Substitutions in a nanobody against a RelE/StbE family toxin

The target is a RelE/StbE family addiction module toxin: MLNAEYTKAFQRDIKRLKRKHVDFTELKNVIRLVLEDTDEAKETLRRRHRAHRLQGGEWERVVECHVGNAGDWLAVWIREDGTAWFLRTGTHEEIFGN

The starting binder is a 124-residue nanobody: DVQLVESGGGLVQPGGSLRLSCAASGFTSGIRVMSWFRQAPGKEREFIGAIIIKFDSVYYAVSEKGRFTISRDNSKNTLYLQMNSLRPEDTAVYYCAASRRVGPWSSESSYAYWGQGTLVTVSS

Predicted structure:
Amino acid sequence: MLNAEYTKAFQRDIKRLKRKHVDFTELKNVIRLVLEDTDEAKETLRRRHRAHRLQGGEWERVVECHVGNAGDWLAVWIREDGTAWFLRTGTHEEIFGN
Amino acid sequence: DVQLVESGGGLVQPGGSLRLSCAASGFTSGIRVMSWFRQAPGKEREFIGAIIIKFDSVYYAVSEKGRFTISRDNSKNTLYLQMNSLRPEDTAVYYCAASRRVGPWSSESSYAYWGQGTLVTVSS
Repeated sequence: MLNAEYTKAFQRDIKRLKRKHVDFTELKNVIRLVLEDTDEAKETLRRRHRAHRLQGGEWERVVECHVGNAGDWLAVWIREDGTAWFLRTGTHEEIFGN
Repeated sequence: DVQLVESGGGLVQPGGSLRLSCAASGFTSGIRVMSWFRQAPGKEREFIGAIIIKFDSVYYAVSEKGRFTISRDNSKNTLYLQMNSLRPEDTAVYYCAASRRVGPWSSESSYAYWGQGTLVTVSS
């Protein structure tokens, strides 16, 4: 089990999503799977949520996944020292500025 | 090719506050992480916290939660460290560091660029 840390940027993203009245069930499940950090949880993130490292050697420690099956909703995190740091959640454009 | 210059250090009484600045110049467009470290006399250099610039995400060493705040001004390429409720044990040279890669942020070896440091002395 990893410790969880939520950046201020992630917390702002959550507040924005709450104002839109989105269903957080899938995001809570993603967070649970990330924190479990078992081989099975990682496989579920890869298969169900398409989790992968960001492209580019400078970003390869950063992981993103899709929160739901449809739509543009991502979660982004990085692991360090037994802690999962949740960086951002939202659309690709909101997180990466594309 | 990147220069980092810290400023804002000085003498302050216990309980006081200081705001340190780190100005980045040169080829800064590829900098992805900036951080603060400090080194007290006779001790190893210690990680304070870091920011991943693209995500505006700030991370603090567990030991430094609550009194220190890291922020950044994109328009000036300047990193800040706001220090409150200062104690004599906060006396140290404070260093700014930068990296073009998102590496292990608490490790000195992750950072290619370092400032020369600014001295903070907390004494009555």

The site combines target loop residues Gly57 to Val62, strand residues including Ile78, Glu80, Trp85 and Leu87, and helical Ile95 and Phe96. The binder's CDR2 covers a largely hydrophobic patch around target Trp59 and Leu87, while CDR3 follows the loop and reaches target Glu80. Numbering is sequential along each chain, without an antibody scheme. Nothing here is measured: all structures and outcomes are computed predictions.

With p.Pro104Trp, the binder is predicted to be on par with the starting design. In CDR3, proline rests against target Arg61. The larger indole also reaches target Glu80, and binder Phe55 picks up target Val76. These added contacts bring no evident benefit, and proline stays.

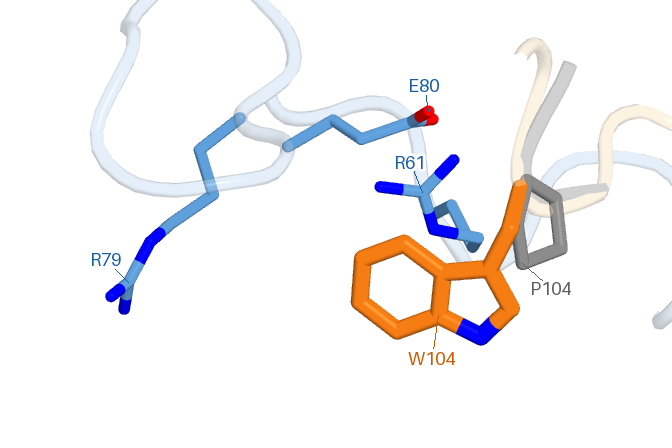
The substitution p.Pro104Trp, with the old side chain gray, the new one orange, and target Arg61, Arg79 and Glu80 blue. Throughout, dashed lines are the polar contacts of just the one model drawn; only those that persist from model to model count as bonds in the text.

Following p.Arg32Ser/p.Asp56Glu/p.Pro104Thr, the complex shows impaired predicted binding. Binder Arg32 in CDR1 and Asp56 in CDR2 originally form salt bridges with target Glu58 and Arg12, respectively, while Pro104 meets target Arg61. Serine cannot keep a salt bridge, but the variant has no reliable pose and the blame cannot be divided.

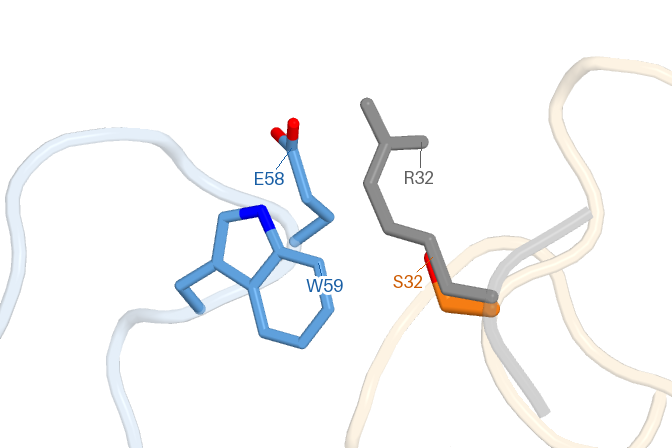
The substitution p.Arg32Ser beside target Glu58 and Trp59.

The combination p.Ser57Phe/p.Arg100Pro/p.Val102Thr lowers predicted affinity. Beforehand, binder Ser57 touches target Thr7, Arg100 grazes target Glu58, and Val102 lies against target Trp59. Added bulk, a constrained backbone or new polarity could each matter, but the new contacts are uncertain.

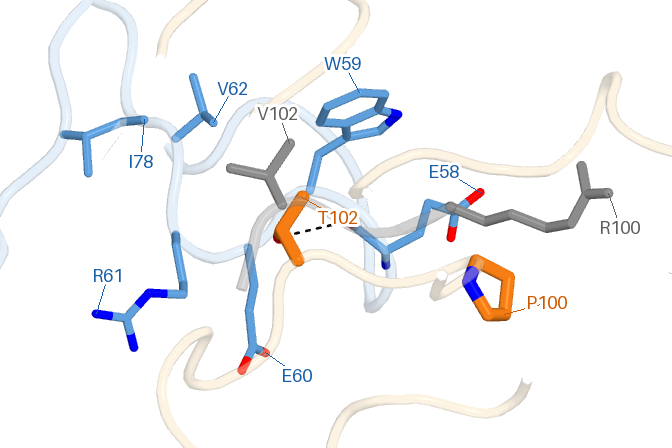
The substitutions p.Val102Thr and p.Arg100Pro with target Glu58 to Val62 and Ile78.

With p.Ile52Leu/p.Phe55Tyr/p.Ser106Glu, computed binding is far down. Binder Ile52 and Phe55 originally share target Trp59, and Ser106 hydrogen-bonds to target Glu80. No dependable pose emerges. A hydroxyl in the hydrophobic patch and a carboxylate beside an acid are plausible liabilities, though neither is isolated.

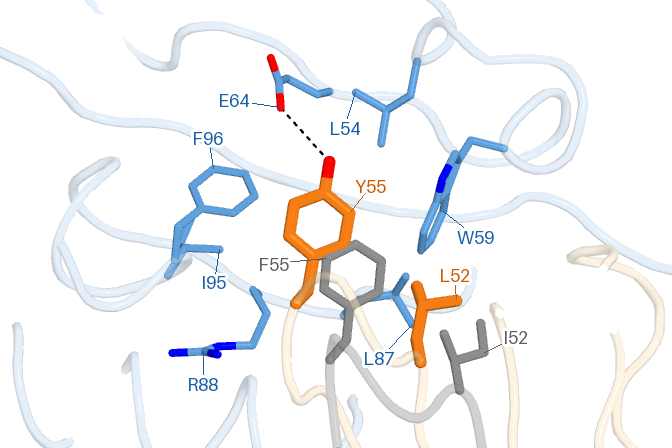
The substitutions p.Phe55Tyr and p.Ile52Leu among target Trp59, Leu87, Ile95 and Phe96.

The p.Arg101Glu design is expected to bind far more loosely. Binder Arg101 hydrogen-bonds to the backbone of target Gly57 and leans on target Glu58. The variant cannot be placed confidently, but repulsion from this acidic loop is a reasonable inference.

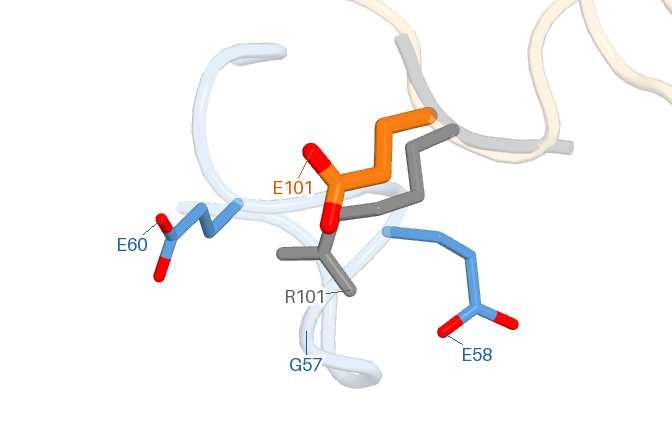
The substitution p.Arg101Glu near target Gly57, Glu58 and Glu60.

After p.Ile52Met, modelled binding is impaired. Isoleucine contacts target Trp59; the longer methionine adds target Ile78 and Leu87, while binder framework Lys65 loses its salt bridge to target Glu5. That loss, or methionine's flexibility, may outweigh the extra packing. The starting design remains the best design so far.

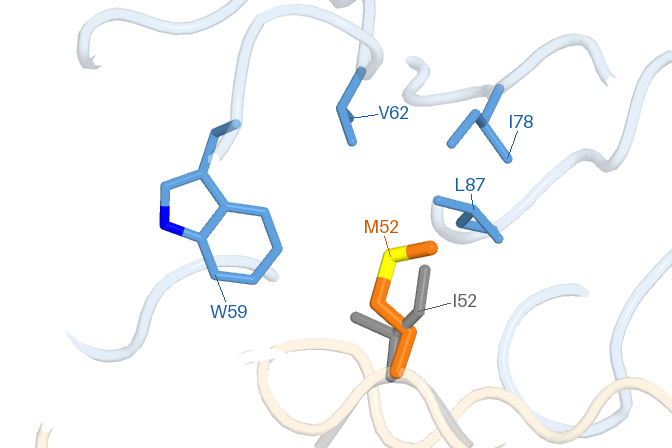
The substitution p.Ile52Met with target Trp59, Val62, Ile78 and Leu87.

The substitution p.Trp105Leu raises predicted affinity. The CDR3 tryptophan lies against target Ile78, Glu80 and Trp85, hydrogen-bonding to Glu80 through both side chain and backbone. Leucine keeps only the backbone bond and the packing with Glu80. Losing contacts does not explain a gain, although a smaller residue may let its neighbours settle better. This becomes the best design so far.

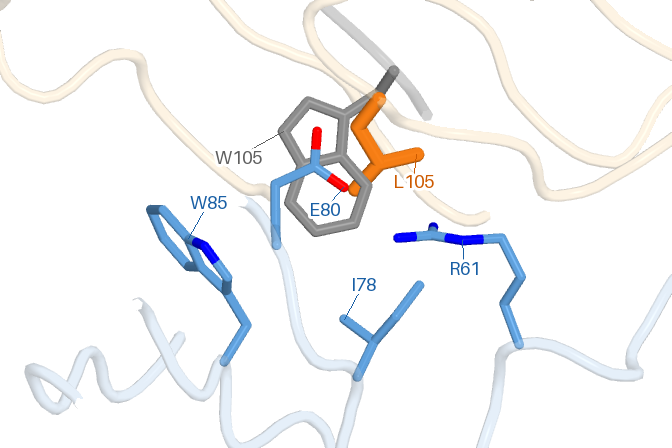
The substitution p.Trp105Leu with target Arg61, Ile78, Glu80 and Trp85.

With p.Val58Trp, predicted binding is down against the new best. This CDR2 valine only brushes target Thr7, and tryptophan merely skims target Thr7 and Trp85. Such marginal contacts leave the decline unexplained, and valine stays.

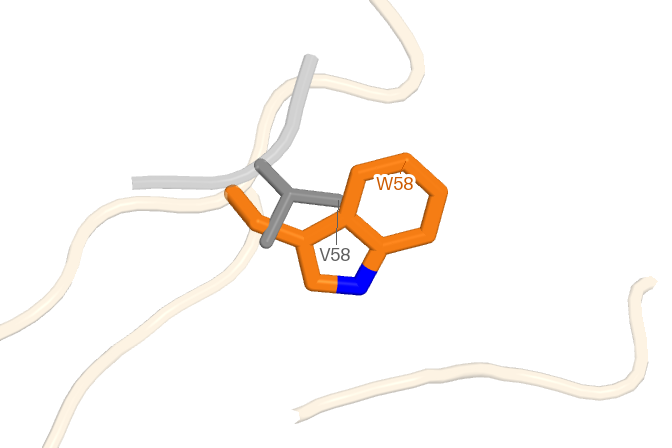
The substitution p.Val58Trp, with no target residue close enough to draw.

The p.Lys54Met/p.Asp56Arg/p.Arg100Pro design is predicted to bind more tightly. Binder Met54 keeps lysine's contacts with target Trp59 and Phe96, and an uncharged chain may suit those rings better. Binder Arg56 gives up the salt bridge to target Arg12 and sits near the like-charged target Arg88, which looks unfavorable. Binder Pro100 still scarcely reaches target Glu58, but might stiffen CDR3. No single substitution can take the credit, and all three are carried forward.

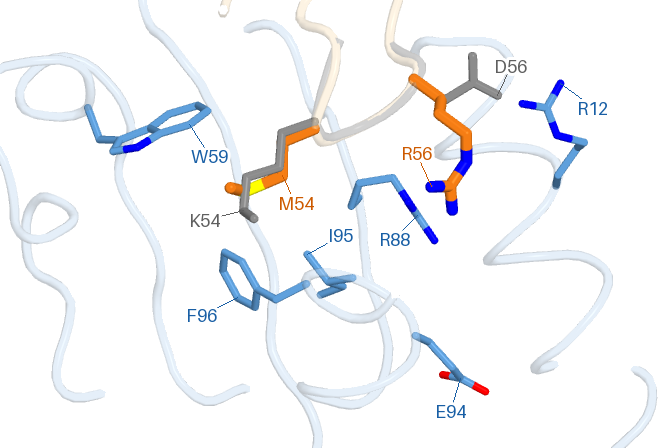
The substitutions p.Lys54Met and p.Asp56Arg with target Arg12, Trp59, Arg88 and Phe96.

Following p.Ser57Gln, computed binding is severely impaired. In the best design so far, binder Ser57 fits against target Thr7 and Leu87 and hydrogen-bonds to the Leu87 backbone. Glutamine yields no trustworthy pose; it is probably too long for this close approach.

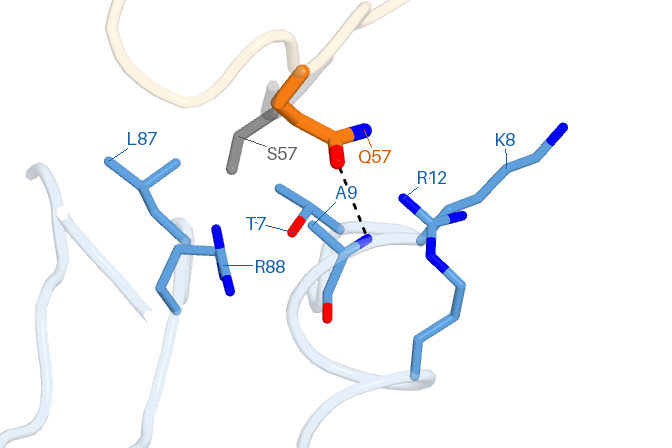
The substitution p.Ser57Gln near target Thr7, Arg12, Leu87 and Arg88.

Introducing p.Val102Ile greatly lowers predicted affinity. Binder Val102 makes a backbone-to-backbone hydrogen bond with target Glu58 and nestles against target Trp59 and Val62. Isoleucine keeps the bond and the Trp59 contact but loses Val62, suggesting that even one extra carbon spoils the fit.

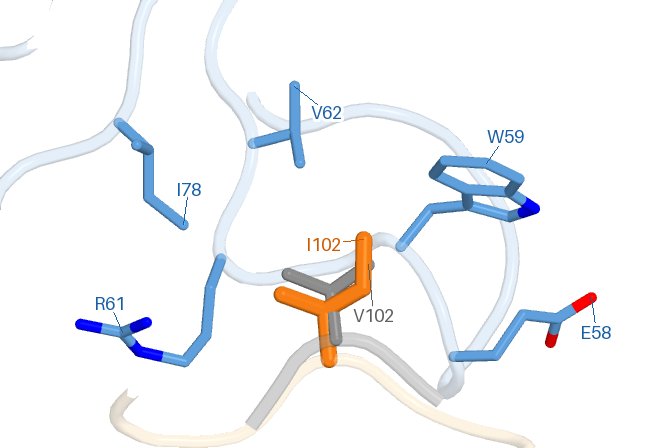
The substitution p.Val102Ile with target Glu58, Trp59 and Val62.

With p.Phe55Asn, modelled binding falls sharply. Binder Phe55 contacts target Trp59, Val62, Val76, Leu87, Arg88, Ile95 and Phe96, and its backbone hydrogen-bonds to Arg88. The variant's placement is uncertain, but a small polar amide presumably cannot fill this hydrophobic space.

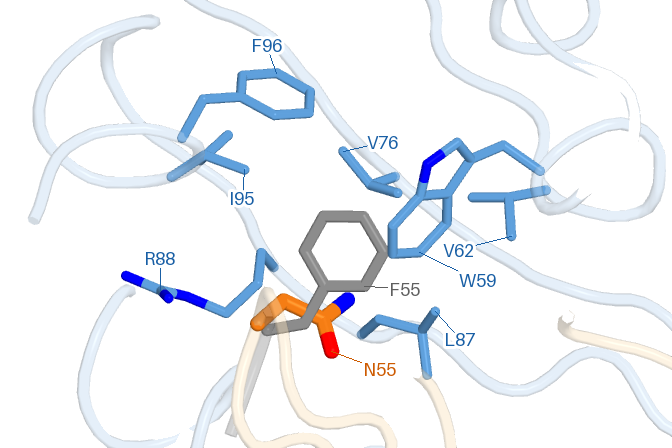
The p.Phe55Asn variant laid onto the earlier design's pose, with target Trp59, Leu87, Ile95 and Phe96.

The p.Arg32Asn design is expected to bind about as well as the best design so far. Asparagine keeps the contact with target Trp59 but loses the packing and salt bridge with target Glu58. Meanwhile, binder Ile52 gains target Trp59, and binder Val102 loses target Val62. The salt bridge seems dispensable here, but without a gain, arginine stays.

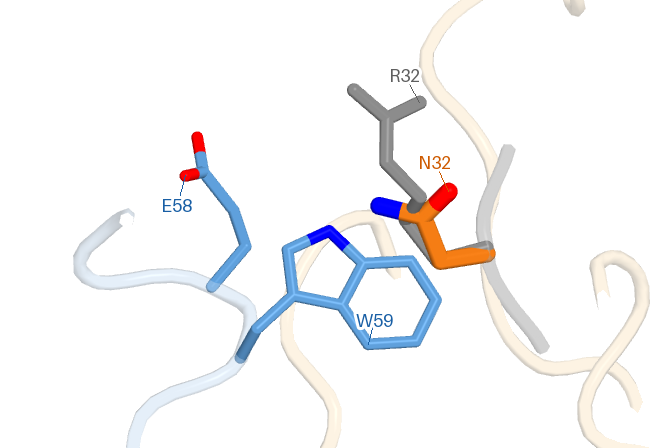
The substitution p.Arg32Asn beside target Glu58 and Trp59.

After p.Val102Gly, the complex shows much weaker predicted binding. The backbone bond to target Glu58 survives, but packing against target Trp59 and Val62 disappears. Binder Arg32 and Phe55 also lose packing with target Glu58 and Trp59, respectively, and binder Gly103 loses its backbone bond to target Arg61. Taken with the isoleucine result, this suggests that valine's particular size and shape seat the loop.

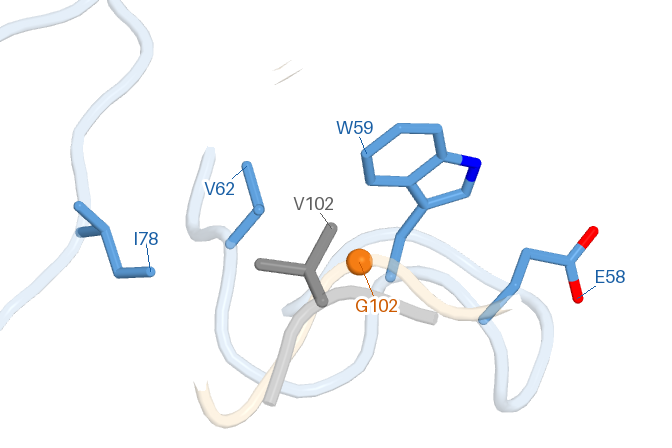
The substitution p.Val102Gly with target Glu58, Trp59, Val62 and Ile78.

The substitution p.Leu105Arg strongly reduces computed affinity. Leucine touches target Glu80 and bonds to it through the backbone. Arginine might seem a natural partner for that acid, yet no reliable pose results. Its length, or repulsion from nearby target Arg61, may be responsible.

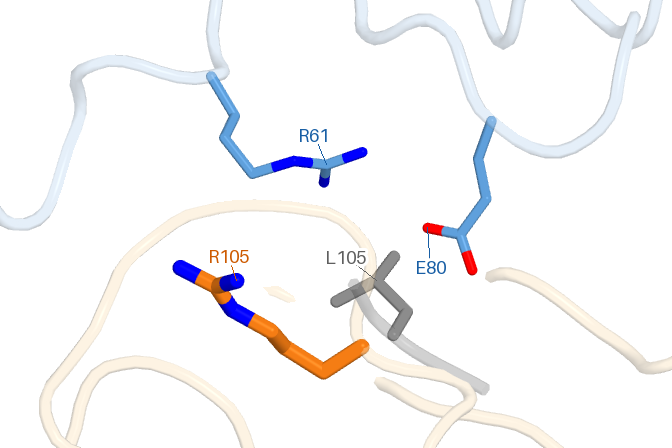
The p.Leu105Arg variant laid onto the earlier design's pose, with target Arg61 and Glu80.

With p.Ser106Gly, predicted binding is down. Binder Ser106 holds target Glu80 through both backbone and hydroxyl, and glycine retains only the backbone bond. Binder Val102 and Pro104 also lose contact with target Val62 and Arg61, respectively, so the hydroxyl may help steady CDR3. Serine stays.

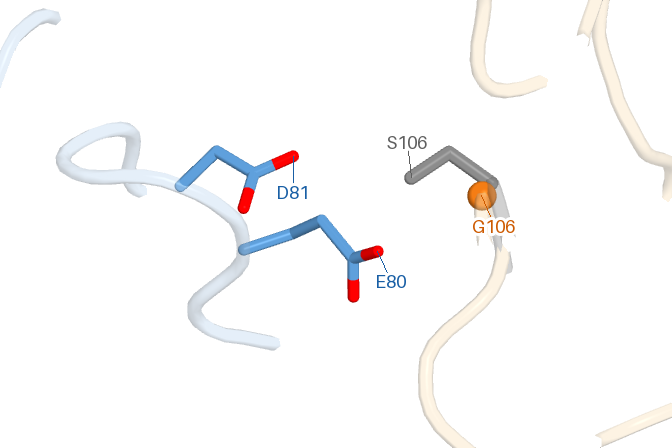
The substitution p.Ser106Gly beside target Glu80 and Asp81.

The p.Pro104Phe design is predicted to bind more tightly and is kept. Phenylalanine retains proline's contact with target Arg61 and adds target Glu80, against which binder Leu105 stops packing. An aromatic face can lie favorably along arginine, but tryptophan reaches the same residues without a gain. Ring size or the intervening substitutions could account for the difference.

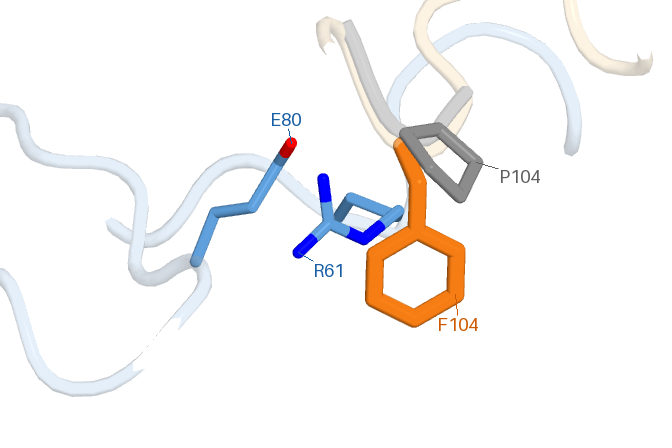
The substitution p.Pro104Phe beside target Arg61 and Glu80.

The best design overall carries p.Lys54Met/p.Asp56Arg/p.Arg100Pro/p.Pro104Phe/p.Trp105Leu. It has a confidently modelled interface and is predicted to bind far better than the start: DVQLVESGGGLVQPGGSLRLSCAASGFTSGIRVMSWFRQAPGKEREFIGAIIIMFRSVYYAVSEKGRFTISRDNSKNTLYLQMNSLRPEDTAVYYCAASPRVGFLSSESSYAYWGQGTLVTVSS

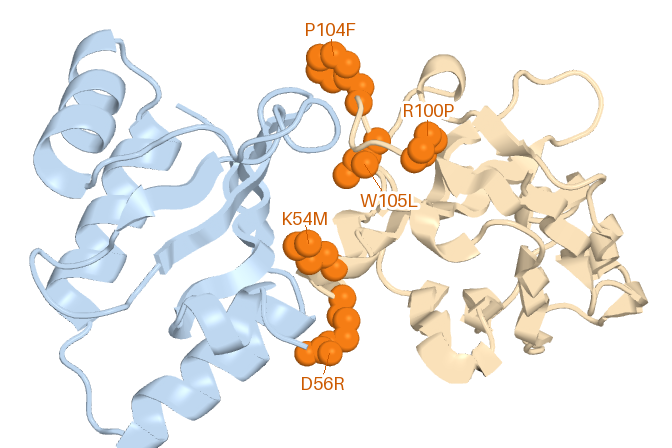
The final complex, with the target pale blue, the binder pale orange, and side chains that differ from the start as orange spheres.

Against this target, the predictions favor two hydrophobic anchors on the binder: phenylalanine at 55, in the patch around target Trp59 and Leu87, and valine at 102, against the target loop. They favor small hydrogen-bonding serines at binder positions 57 and 106, and arginine at 101, which ends up paired with target Glu60. Near target Arg61 and Glu80, they prefer binder Phe104 alongside Leu105. Binder Met54, Arg56 and Pro100 are supported only as a group, while position 32 tolerates asparagine.

The predictions disfavor an acid at binder position 101, a small polar residue at 55, glutamine at 57, arginine at 105, glycine at 106, and either enlarging or removing the side chain at 102. They also count against methionine at 52 and tryptophan at 58, so a close fit appears to matter more than reaching additional target residues.